# An antibody Fv against tungsten formylmethanofuran dehydrogenase

The starting design is an antibody Fv set against a tungsten formylmethanofuran dehydrogenase from Bacillaceae, of which the sequence here may be one domain. All structures and outcomes are computed, and none comes from an experiment.

Target: MRAFIVVNDDLCKGCEICVATCPTDTLSIAKEPNKKGYYPAIQHAPDQCTGCRQCALMCPEVAIKVIVEK

Starting design: VH: QVQLQESGPGLVKPSETLSLTCTVSGGSISRQIWSWIRQPPGKGLEWIGYIFDDEYTRYNPSLKSRVTISVDTAKNQFSLNLNSVTAADTAVYYCARYGKGNPNGDYYYTAFDVWGQGTPVTVSS VL: DIVMTQSPLSLPVTPGEPASMSCRSSQSLEEYPDDNLLDWYLQKPGQSPQLLIYLASNRASGVSDRFSGSGSGTNFTLKISRVEAEDVGVYYCMQGGNGQFTFGPGTKVDIK

Predicted complex (target, then binder):
């Protein structure tokens, strides 16, 4: 099973809840801001993603989609 | 190891504000999700709300109008204020971390992994 | 809002025998196949709750392999293969979907 996330750069406000929630520490913050001046979440280590979806569920902006490939 | 301890008055008068503090030891309060959960006498658990990084809060919709959770980073504490209490707010109040599980297990997980011992609060005249 | 129910509310058990309890959600907890955002907690008498099972079927660190979780969608089961006296307490399921947390009413496990 392979999993990774897609962050909607236009919605993310860089609150970092997803970084704190990720059990395998696959998420970080981008080095460049989005159009609104926020530094959005990125997945720097997608090979460690378990597909647990906790990042998406906790996201206050509903900016994260979890992709699971079997 | 992170440890949590609730403190505050055990008796609160109806219509007043219940104020509790959770002291975090053995770890930093920053960049963690801290929660309050309560249990009325002889009843089940009810999630009250959480706070992340002194900024992002989410509250149980049934309590949202009366609840404030806050962080004091300098004291390594987070707090609960529940306004306009009634007898229905009598409960044991727990603080808990919604955090990463033990890395020595087969899987990493995020759940309520650390709990305080609970502090009883009675609302009575 | 998601309503959680548990059955039975009271479960008398005999040590050495298996036990089973269920949890039901009013809405599916599954956004994708094979993922269910449901935890199980045990509160032993006089203690704070402790995590047993996360994501419906995964045991937390240090939890005996006598405990197993299963289910998906709206129906979930916790099983104890061989009950021990230390298993007494109240078992709560909890959903973590939509950024809110909802506990079930609990199943109280007691020795017969």
């Amino acid at each position: 099973m392979r999993a990774f996330i897609v962050v909607n750069d236009d919605l993310c406000k860089g609150c970092e809840i997803c970084v704190a929630t990720c059990p395998t520490d696959t998420l970080s913050i981008a080095k460049e801001p989005n159009k609104k001046g926020y530094y959005p979440a990125i997945q720097h280590a997608p090979d460690q993603c378990t597909g647990c979806r906790q990042c998406a569920l906790m996201c206050p902006e509903v900016a994260i989609k979890v992709i699971v490939e079997k | 190891q992170v440890q949590l301890q609730e403190s505050g008055p055990g008796l609160v008068k109806p219509s007043e504000t219940l104020s509790l503090t959770c002291t975090v030891s053995g770890g930093s309060i920053s960049r963690q999700i801290w929660s309050w959960i309560r249990q009325p006498p002889g009843k089940g658990l009810e999630w009250i709300g959480y706070i992340f990084d002194d900024e992002y809060t989410r509250y149980n919709p049934s309590l949202k109008s009366r609840v404030t959770i806050s962080v004091d980073t300098a004291k390594n504490q987070f707090s609960l204020n529940l306004n306009s209490v009634t007898a229905a707010d009598t409960a044991v109040y727990y603080c808990a971390r919604y955090g990463k599980g033990n890395p020595n297990g087969d899987y990493y997980y995020t759940a309520f992994d650390v709990w305080g011992q609970g502090t009883p609060v009675t609302v009575s005249s | 809002d998601i309503v959680m129910t548990q059955s039975p509310l009271s479960l008398p058990v005999t040590p050495g025998e298996p036990a089973s309890m269920s949890c039901r959600s009013s809405q599916s907890l599954e956004e994708y196949p094979d993922d269910n955002l449901l935890d199980w907690y045990l509160q032993k008498p006089g203690q704070s709750p402790q995590l047993l099972i996360y994501l419906a079927s995964n045991r937390a660190s240090g939890v005996s392999d006598r405990f197993s979780g299963s289910g998906s969608g709206t129906n979930f089961t916790l099983k104890i293969s061989r009950v021990e006296a230390e298993d007494v307490g109240v078992y709560y399921c909890m959903q973590g979907g939509n950024g809110q947390f909802t506990f079930g009413p609990g199943t109280k496990v007691d020795i017969k």

Numbering runs sequentially along each chain, with no antibody scheme, and antibody residues are marked heavy or light.

The heavy chain covers the target's stretch from C15 to D25, with aromatic CDR-H2 residues lying against I17 and its neighbours and CDR-H3 making hydrogen bonds near T21. The light chain faces target C52, R53 and L57. Both chains reach the target's short helix bearing Q54, L57 and M58. Salt bridges join heavy R31 to target E16, heavy K100 to target D25, and light D35 to target R53.

## The heavy-chain loops and nearby light-chain sites

The first variant is heavy T110H, in CDR-H3. The threonine rests against target T21 and hydrogen bonds to its backbone, while its own backbone bonds to target Q54. Honestly, the T110H mutant looks like a step backward in the prediction, so the starting design remains the incumbent, the best so far. No reliable pose emerges. An imidazole ring is probably too large to take over from a short hydroxyl side chain here.

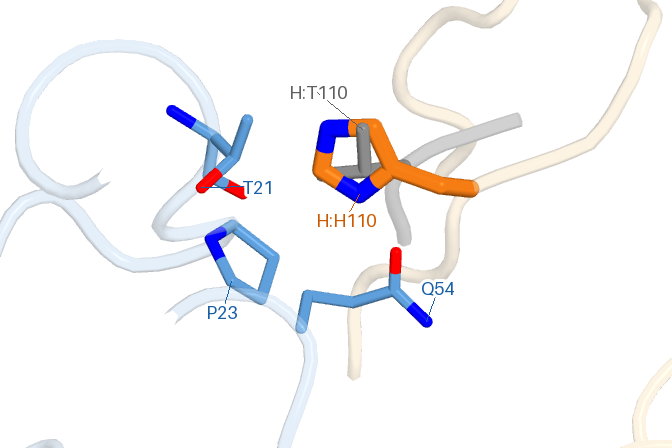
Heavy T110H beside target T21, P23 and Q54, with the old side chain gray, the new one orange and target residues blue. Only one of the repeated predictions is pictured each time, with dashes for its possible hydrogen bonds; the description keeps to bonds found in a majority of the models.

Heavy K100R/light L55Y changes both chains. The CDR-H3 lysine lies along target A20, C22 and P23, bonds to the C22 backbone and pairs with D25, while the CDR-L2 leucine touches target C52. This variant is predicted to show weaker binding than the incumbent, and its placement is uncertain. Arginine keeps the charge but may not fit where a compact amine does, or tyrosine may crowd C52. The two effects cannot be separated.

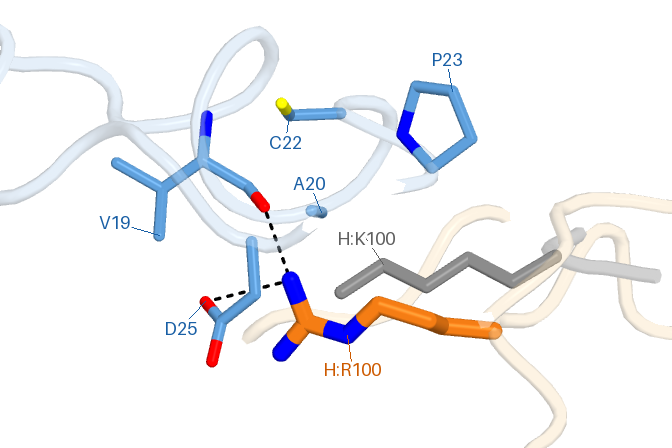
Heavy K100R with target V19, A20, C22, P23 and D25.

Heavy Y56W enlarges a CDR-H2 ring that sits against target C15 and I17. In the Y56W variant, the computed bond with the target is weaker than in the incumbent. There is no dependable pose to inspect, but being aromatic is apparently not enough, and the shape of the ring may matter.

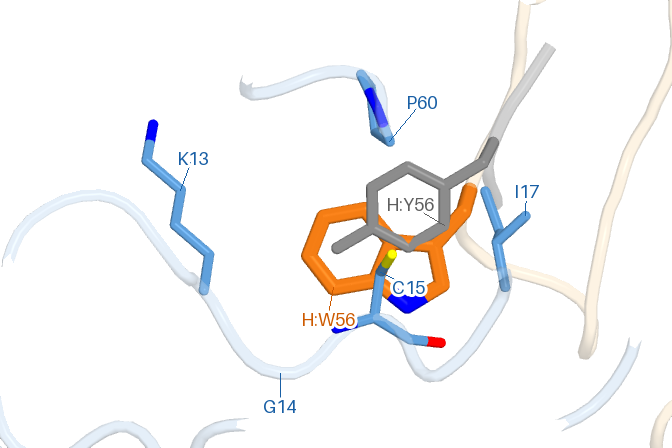
Heavy Y56W near target G14, C15, I17 and P60.

Heavy F52A/Y56R replaces that same tyrosine along with its CDR-H2 neighbour, a phenylalanine covering target E16, I17 and A20. With F52A/Y56R, predicted binding weakens. The complex is not placed with confidence. Removing both rings plausibly uncovers the nonpolar surface around I17, though neither mutation can be blamed alone.

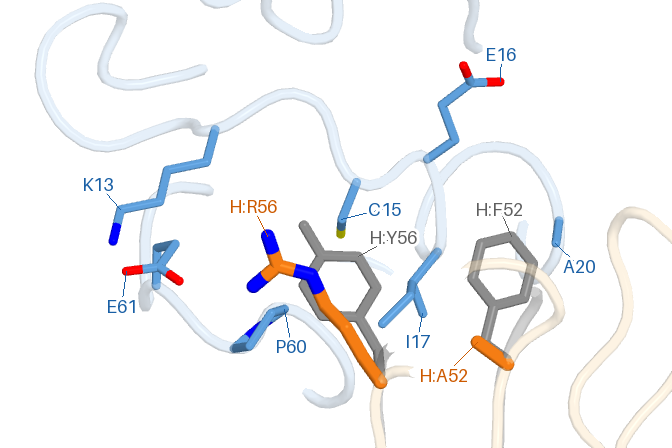
Heavy F52A/Y56R laid onto the earlier design's pose, with target C15, E16, I17 and A20.

Heavy Y50V/light E31L alters a CDR-H2 tyrosine resting on target M58 and a CDR-L1 glutamate that only grazes target R53 and L57. The model suggests that Y50V/E31L leaves affinity lower than before, and it offers no trustworthy pose. Valine may be too short to reach the methionine, but losing an acid near R53 could also contribute.

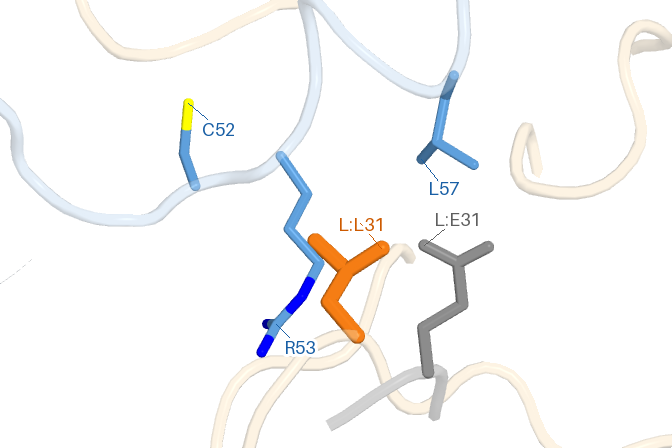
Light E31L laid onto the earlier design's pose, with target C52, R53 and L57.

Heavy Y98M swaps a CDR-H3 tyrosine that hydrogen bonds to target Q54 and leans on M58. Honestly, the modelled Y98M mutant looks like a loss. Its contacts cannot be read reliably. Methionine is still hydrophobic, so the likely deficit is the hydroxyl that partners Q54, or the rigid ring that positions it.

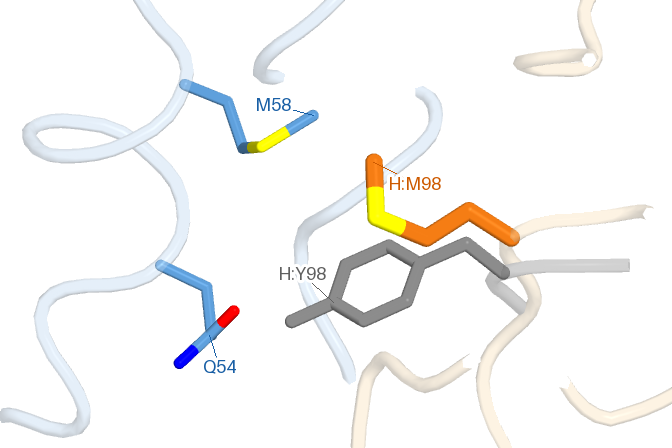
Heavy Y98M facing target Q54 and M58.

## CDR-L3 and the L57 helix

Light G97Y puts a ring on a CDR-L3 glycine that has only marginal contact with target L57. The G97Y variant is expected to bind more strongly than the incumbent, and it takes over that role. The tyrosine also just brushes L57, so the contacts do not explain the gain. Replacing glycine may make the loop less flexible.

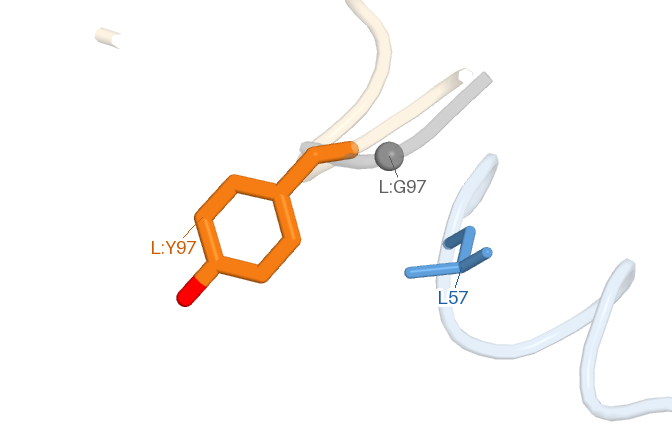
Light G97Y next to target L57.

On this new background comes heavy Y56R/light G96A. The tyrosine is the one against target C15 and I17, and the CDR-L3 glycine scarcely meets target L57. In this variant, the predicted bond with the target is far weaker than in the incumbent, and no pose is convincing. Suspicion falls on the arginine, since the earlier changes at heavy 56 also fare poorly, but the pairing prevents a firm assignment.

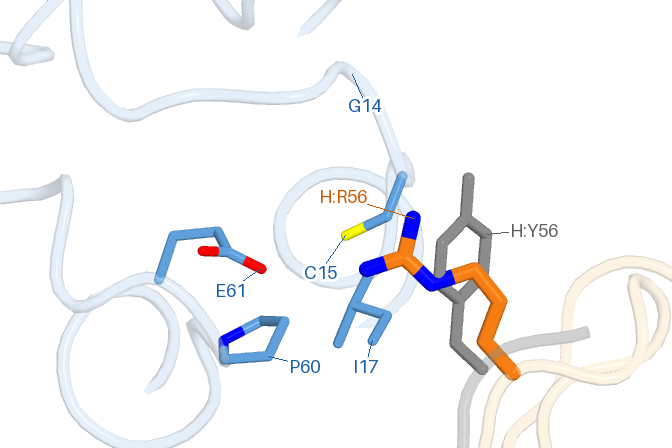
Heavy Y56R laid onto the earlier design's pose, near target C15, I17, P60 and E61.

Light N98P changes a CDR-L3 asparagine in slight contact with target L57 and V62. With N98P, computed binding weakens. The proline does settle against target L57 and M58, heavy R31 gains packing on target E16, and heavy K100 gains a bond to the target's V19 backbone. However, light G99 loses its backbone hydrogen bond with L57, and heavy T110 loses both its packing on target T21 and its backbone bond to Q54. Proline's constrained backbone probably shifts the loop and the docking, at a cost the new contacts do not repay.

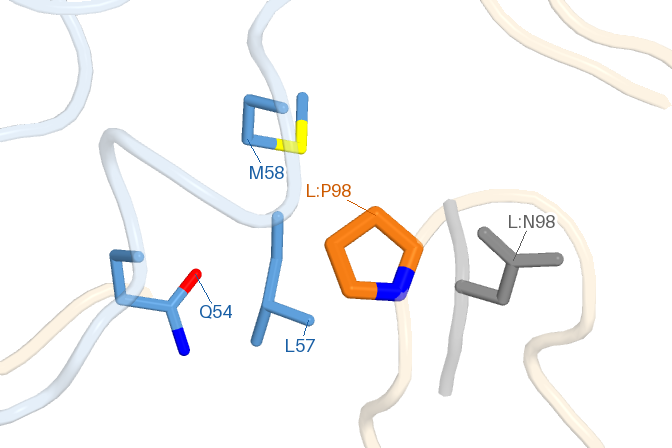
Light N98P with target Q54, L57 and M58, the old binder laid onto the new pose.

## CDR-H3 and CDR-L1

Heavy G105S/light N36L changes a CDR-H3 glycine and a CDR-L1 asparagine, neither of which touches the target consistently. The model suggests that G105S/N36L leaves affinity far higher than before, and both mutations join light G97Y in the incumbent. Neither new side chain makes steady contact, so the cause is not visible at the interface. The loops may be better held in their binding shapes, but neither mutation can be credited alone.

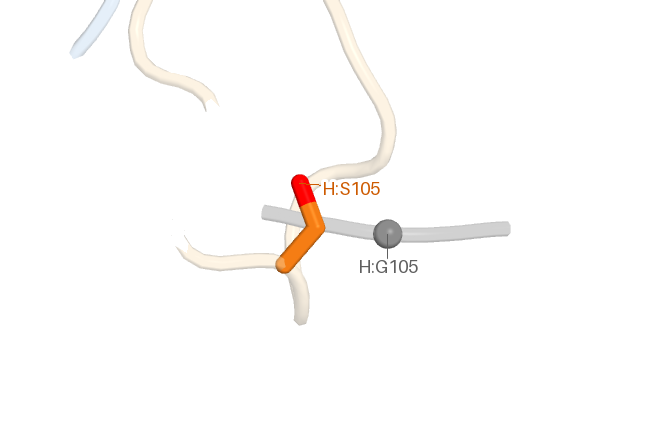
Heavy G105S, with no target residue close enough to be drawn.

Heavy T110G strips the side chain from the threonine that links target T21 and Q54. Honestly, the T110G mutant looks like a large step backward in the model. Glycine keeps only a faint touch on Q54, the T21 contacts vanish, and heavy K100 loses its bond to the target's C22 backbone. Taken with the histidine result, this suggests a site that needs a small hydroxyl-bearing side chain, which may also steady the rest of the loop.

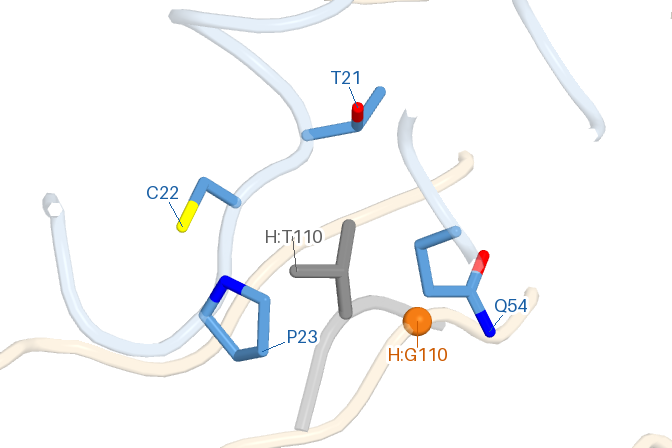
Heavy T110G with target T21, C22, P23 and Q54.

Heavy K100S shortens the lysine, which in the incumbent bonds to the backbone of target V19 and C22, rests on A20 and forms the salt bridge with D25. The K100S variant is expected to show much weaker binding than the incumbent. No credible pose is found. Serine lacks both the reach and the charge to serve backbone carbonyls and a carboxylate at once.

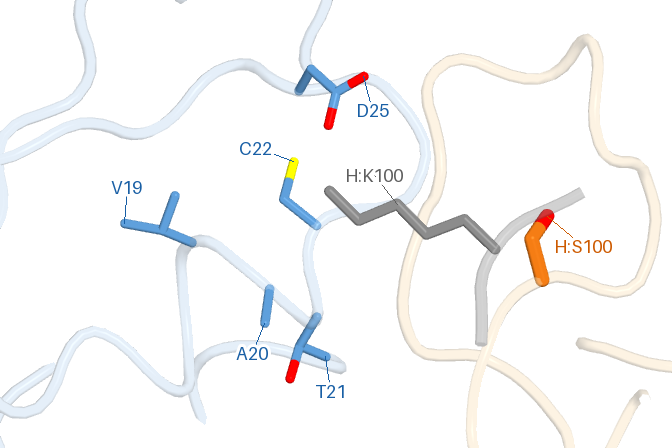
Heavy K100S laid onto the earlier design's pose, with target V19, A20, C22 and D25.

## Around L57 and C15

Light N98D makes an acid of the asparagine, whose backbone now hydrogen bonds to the backbone of target L57. In the N98D variant, the modelled bond with the target is much weaker than in the incumbent, and the pose is unresolved. Aspartate is nearly the same size, so a negative charge beside a nonpolar patch is a plausible cause. Both it and proline may disturb the backbone pairing between CDR-L3 and L57.

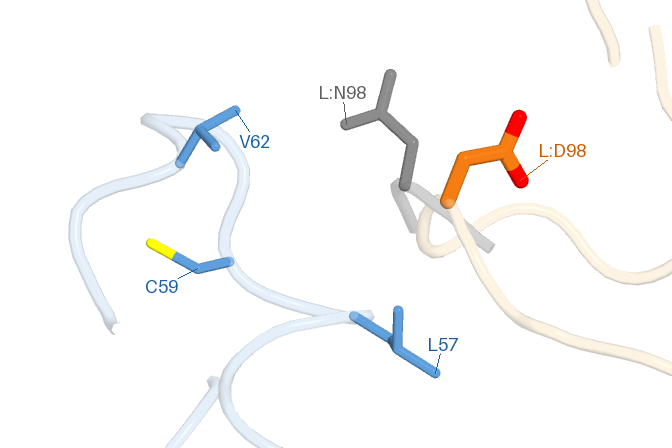
Light N98D laid onto the earlier design's pose, near target L57, C59 and V62.

Heavy Y56M puts a flexible chain in place of the ring, which in the incumbent rests on target C15. With Y56M, predicted binding weakens sharply. Methionine touches target C15 and P60, and heavy R58 gains a bond to the P60 backbone. Elsewhere, heavy T110 loses its backbone bond to target Q54 and light L55 comes off target C52. The Fv appears to shift, suggesting that tyrosine's particular shape helps set the docking, which would also fit the tryptophan and arginine variants.

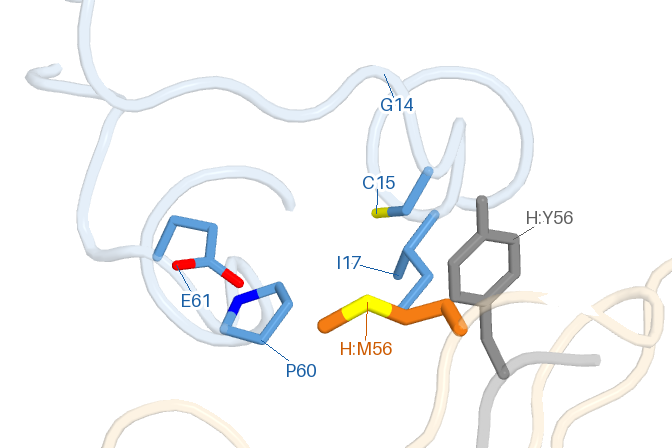
Heavy Y56M among target C15, I17, P60 and E61.

Light G96L gives a branched hydrophobic side chain to the CDR-L3 glycine that hardly reaches target L57. The model suggests that G96L leaves affinity higher than before, and it is carried forward. The leucine nestles against target Q54, L57 and M58, probably filling space that glycine leaves empty. Since the position accepts leucine, the earlier heavy Y56R/light G96A result is more likely due to the arginine.

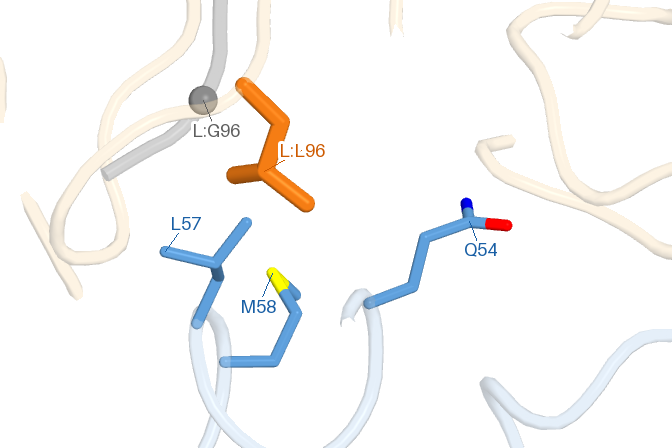
Light G96L with target Q54, L57 and M58.

## The assembled interface

The best design overall carries heavy G105S and light N36L/G96L/G97Y. It is predicted to bind far better than the start, with a confidently modelled interface.

Final design: VH: QVQLQESGPGLVKPSETLSLTCTVSGGSISRQIWSWIRQPPGKGLEWIGYIFDDEYTRYNPSLKSRVTISVDTAKNQFSLNLNSVTAADTAVYYCARYGKGNPNSDYYYTAFDVWGQGTPVTVSS VL: DIVMTQSPLSLPVTPGEPASMSCRSSQSLEEYPDDLLLDWYLQKPGQSPQLLIYLASNRASGVSDRFSGSGSGTNFTLKISRVEAEDVGVYYCMQLYNGQFTFGPGTKVDIK

Light L96 and Y97 both now pack against target L57, and light G99 bonds to its backbone. Heavy I33 joins heavy Y50 and light F101 around target M58, while light D34 forms a salt bridge with target K70.

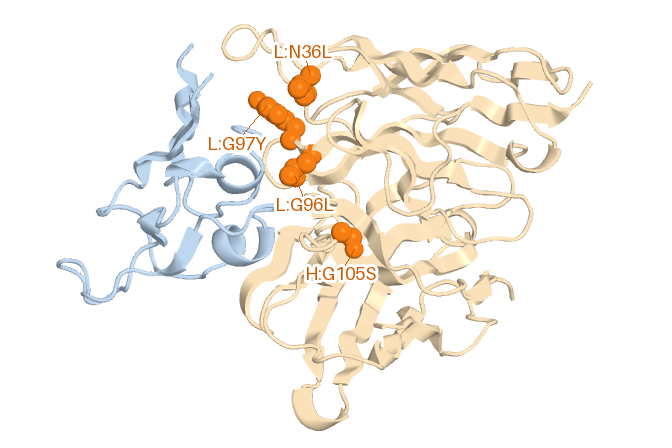
The whole final complex, with the target pale blue, the binder pale orange and side chains that differ from the start as orange spheres.

## What this target wants

On the heavy chain, the predictions favor keeping the long, charged K100 for target D25 and the nearby backbone, the small hydroxyl of T110 for target T21, tyrosine at 98 for target Q54, and tyrosine at 56 for target C15 and I17. Heavy Y50 and F52 also seem worth keeping aromatic, although each is changed only in a pair.

On the light chain, they favor leucine at 96 and tyrosine at 97 against the target's L57 and M58 patch, with the neutral N98 retained and the CDR-L3 backbone free to pair with L57. Heavy S105 and light L36 are favored together, for reasons the contacts do not reveal.

The predictions argue against proline or aspartate at light 98, against resizing heavy 110 or shortening heavy 100, and against tryptophan, methionine or probably arginine at heavy 56. New local packing seems a poor trade when it costs the hydrogen bonds that hold the Fv to target Q54 and L57.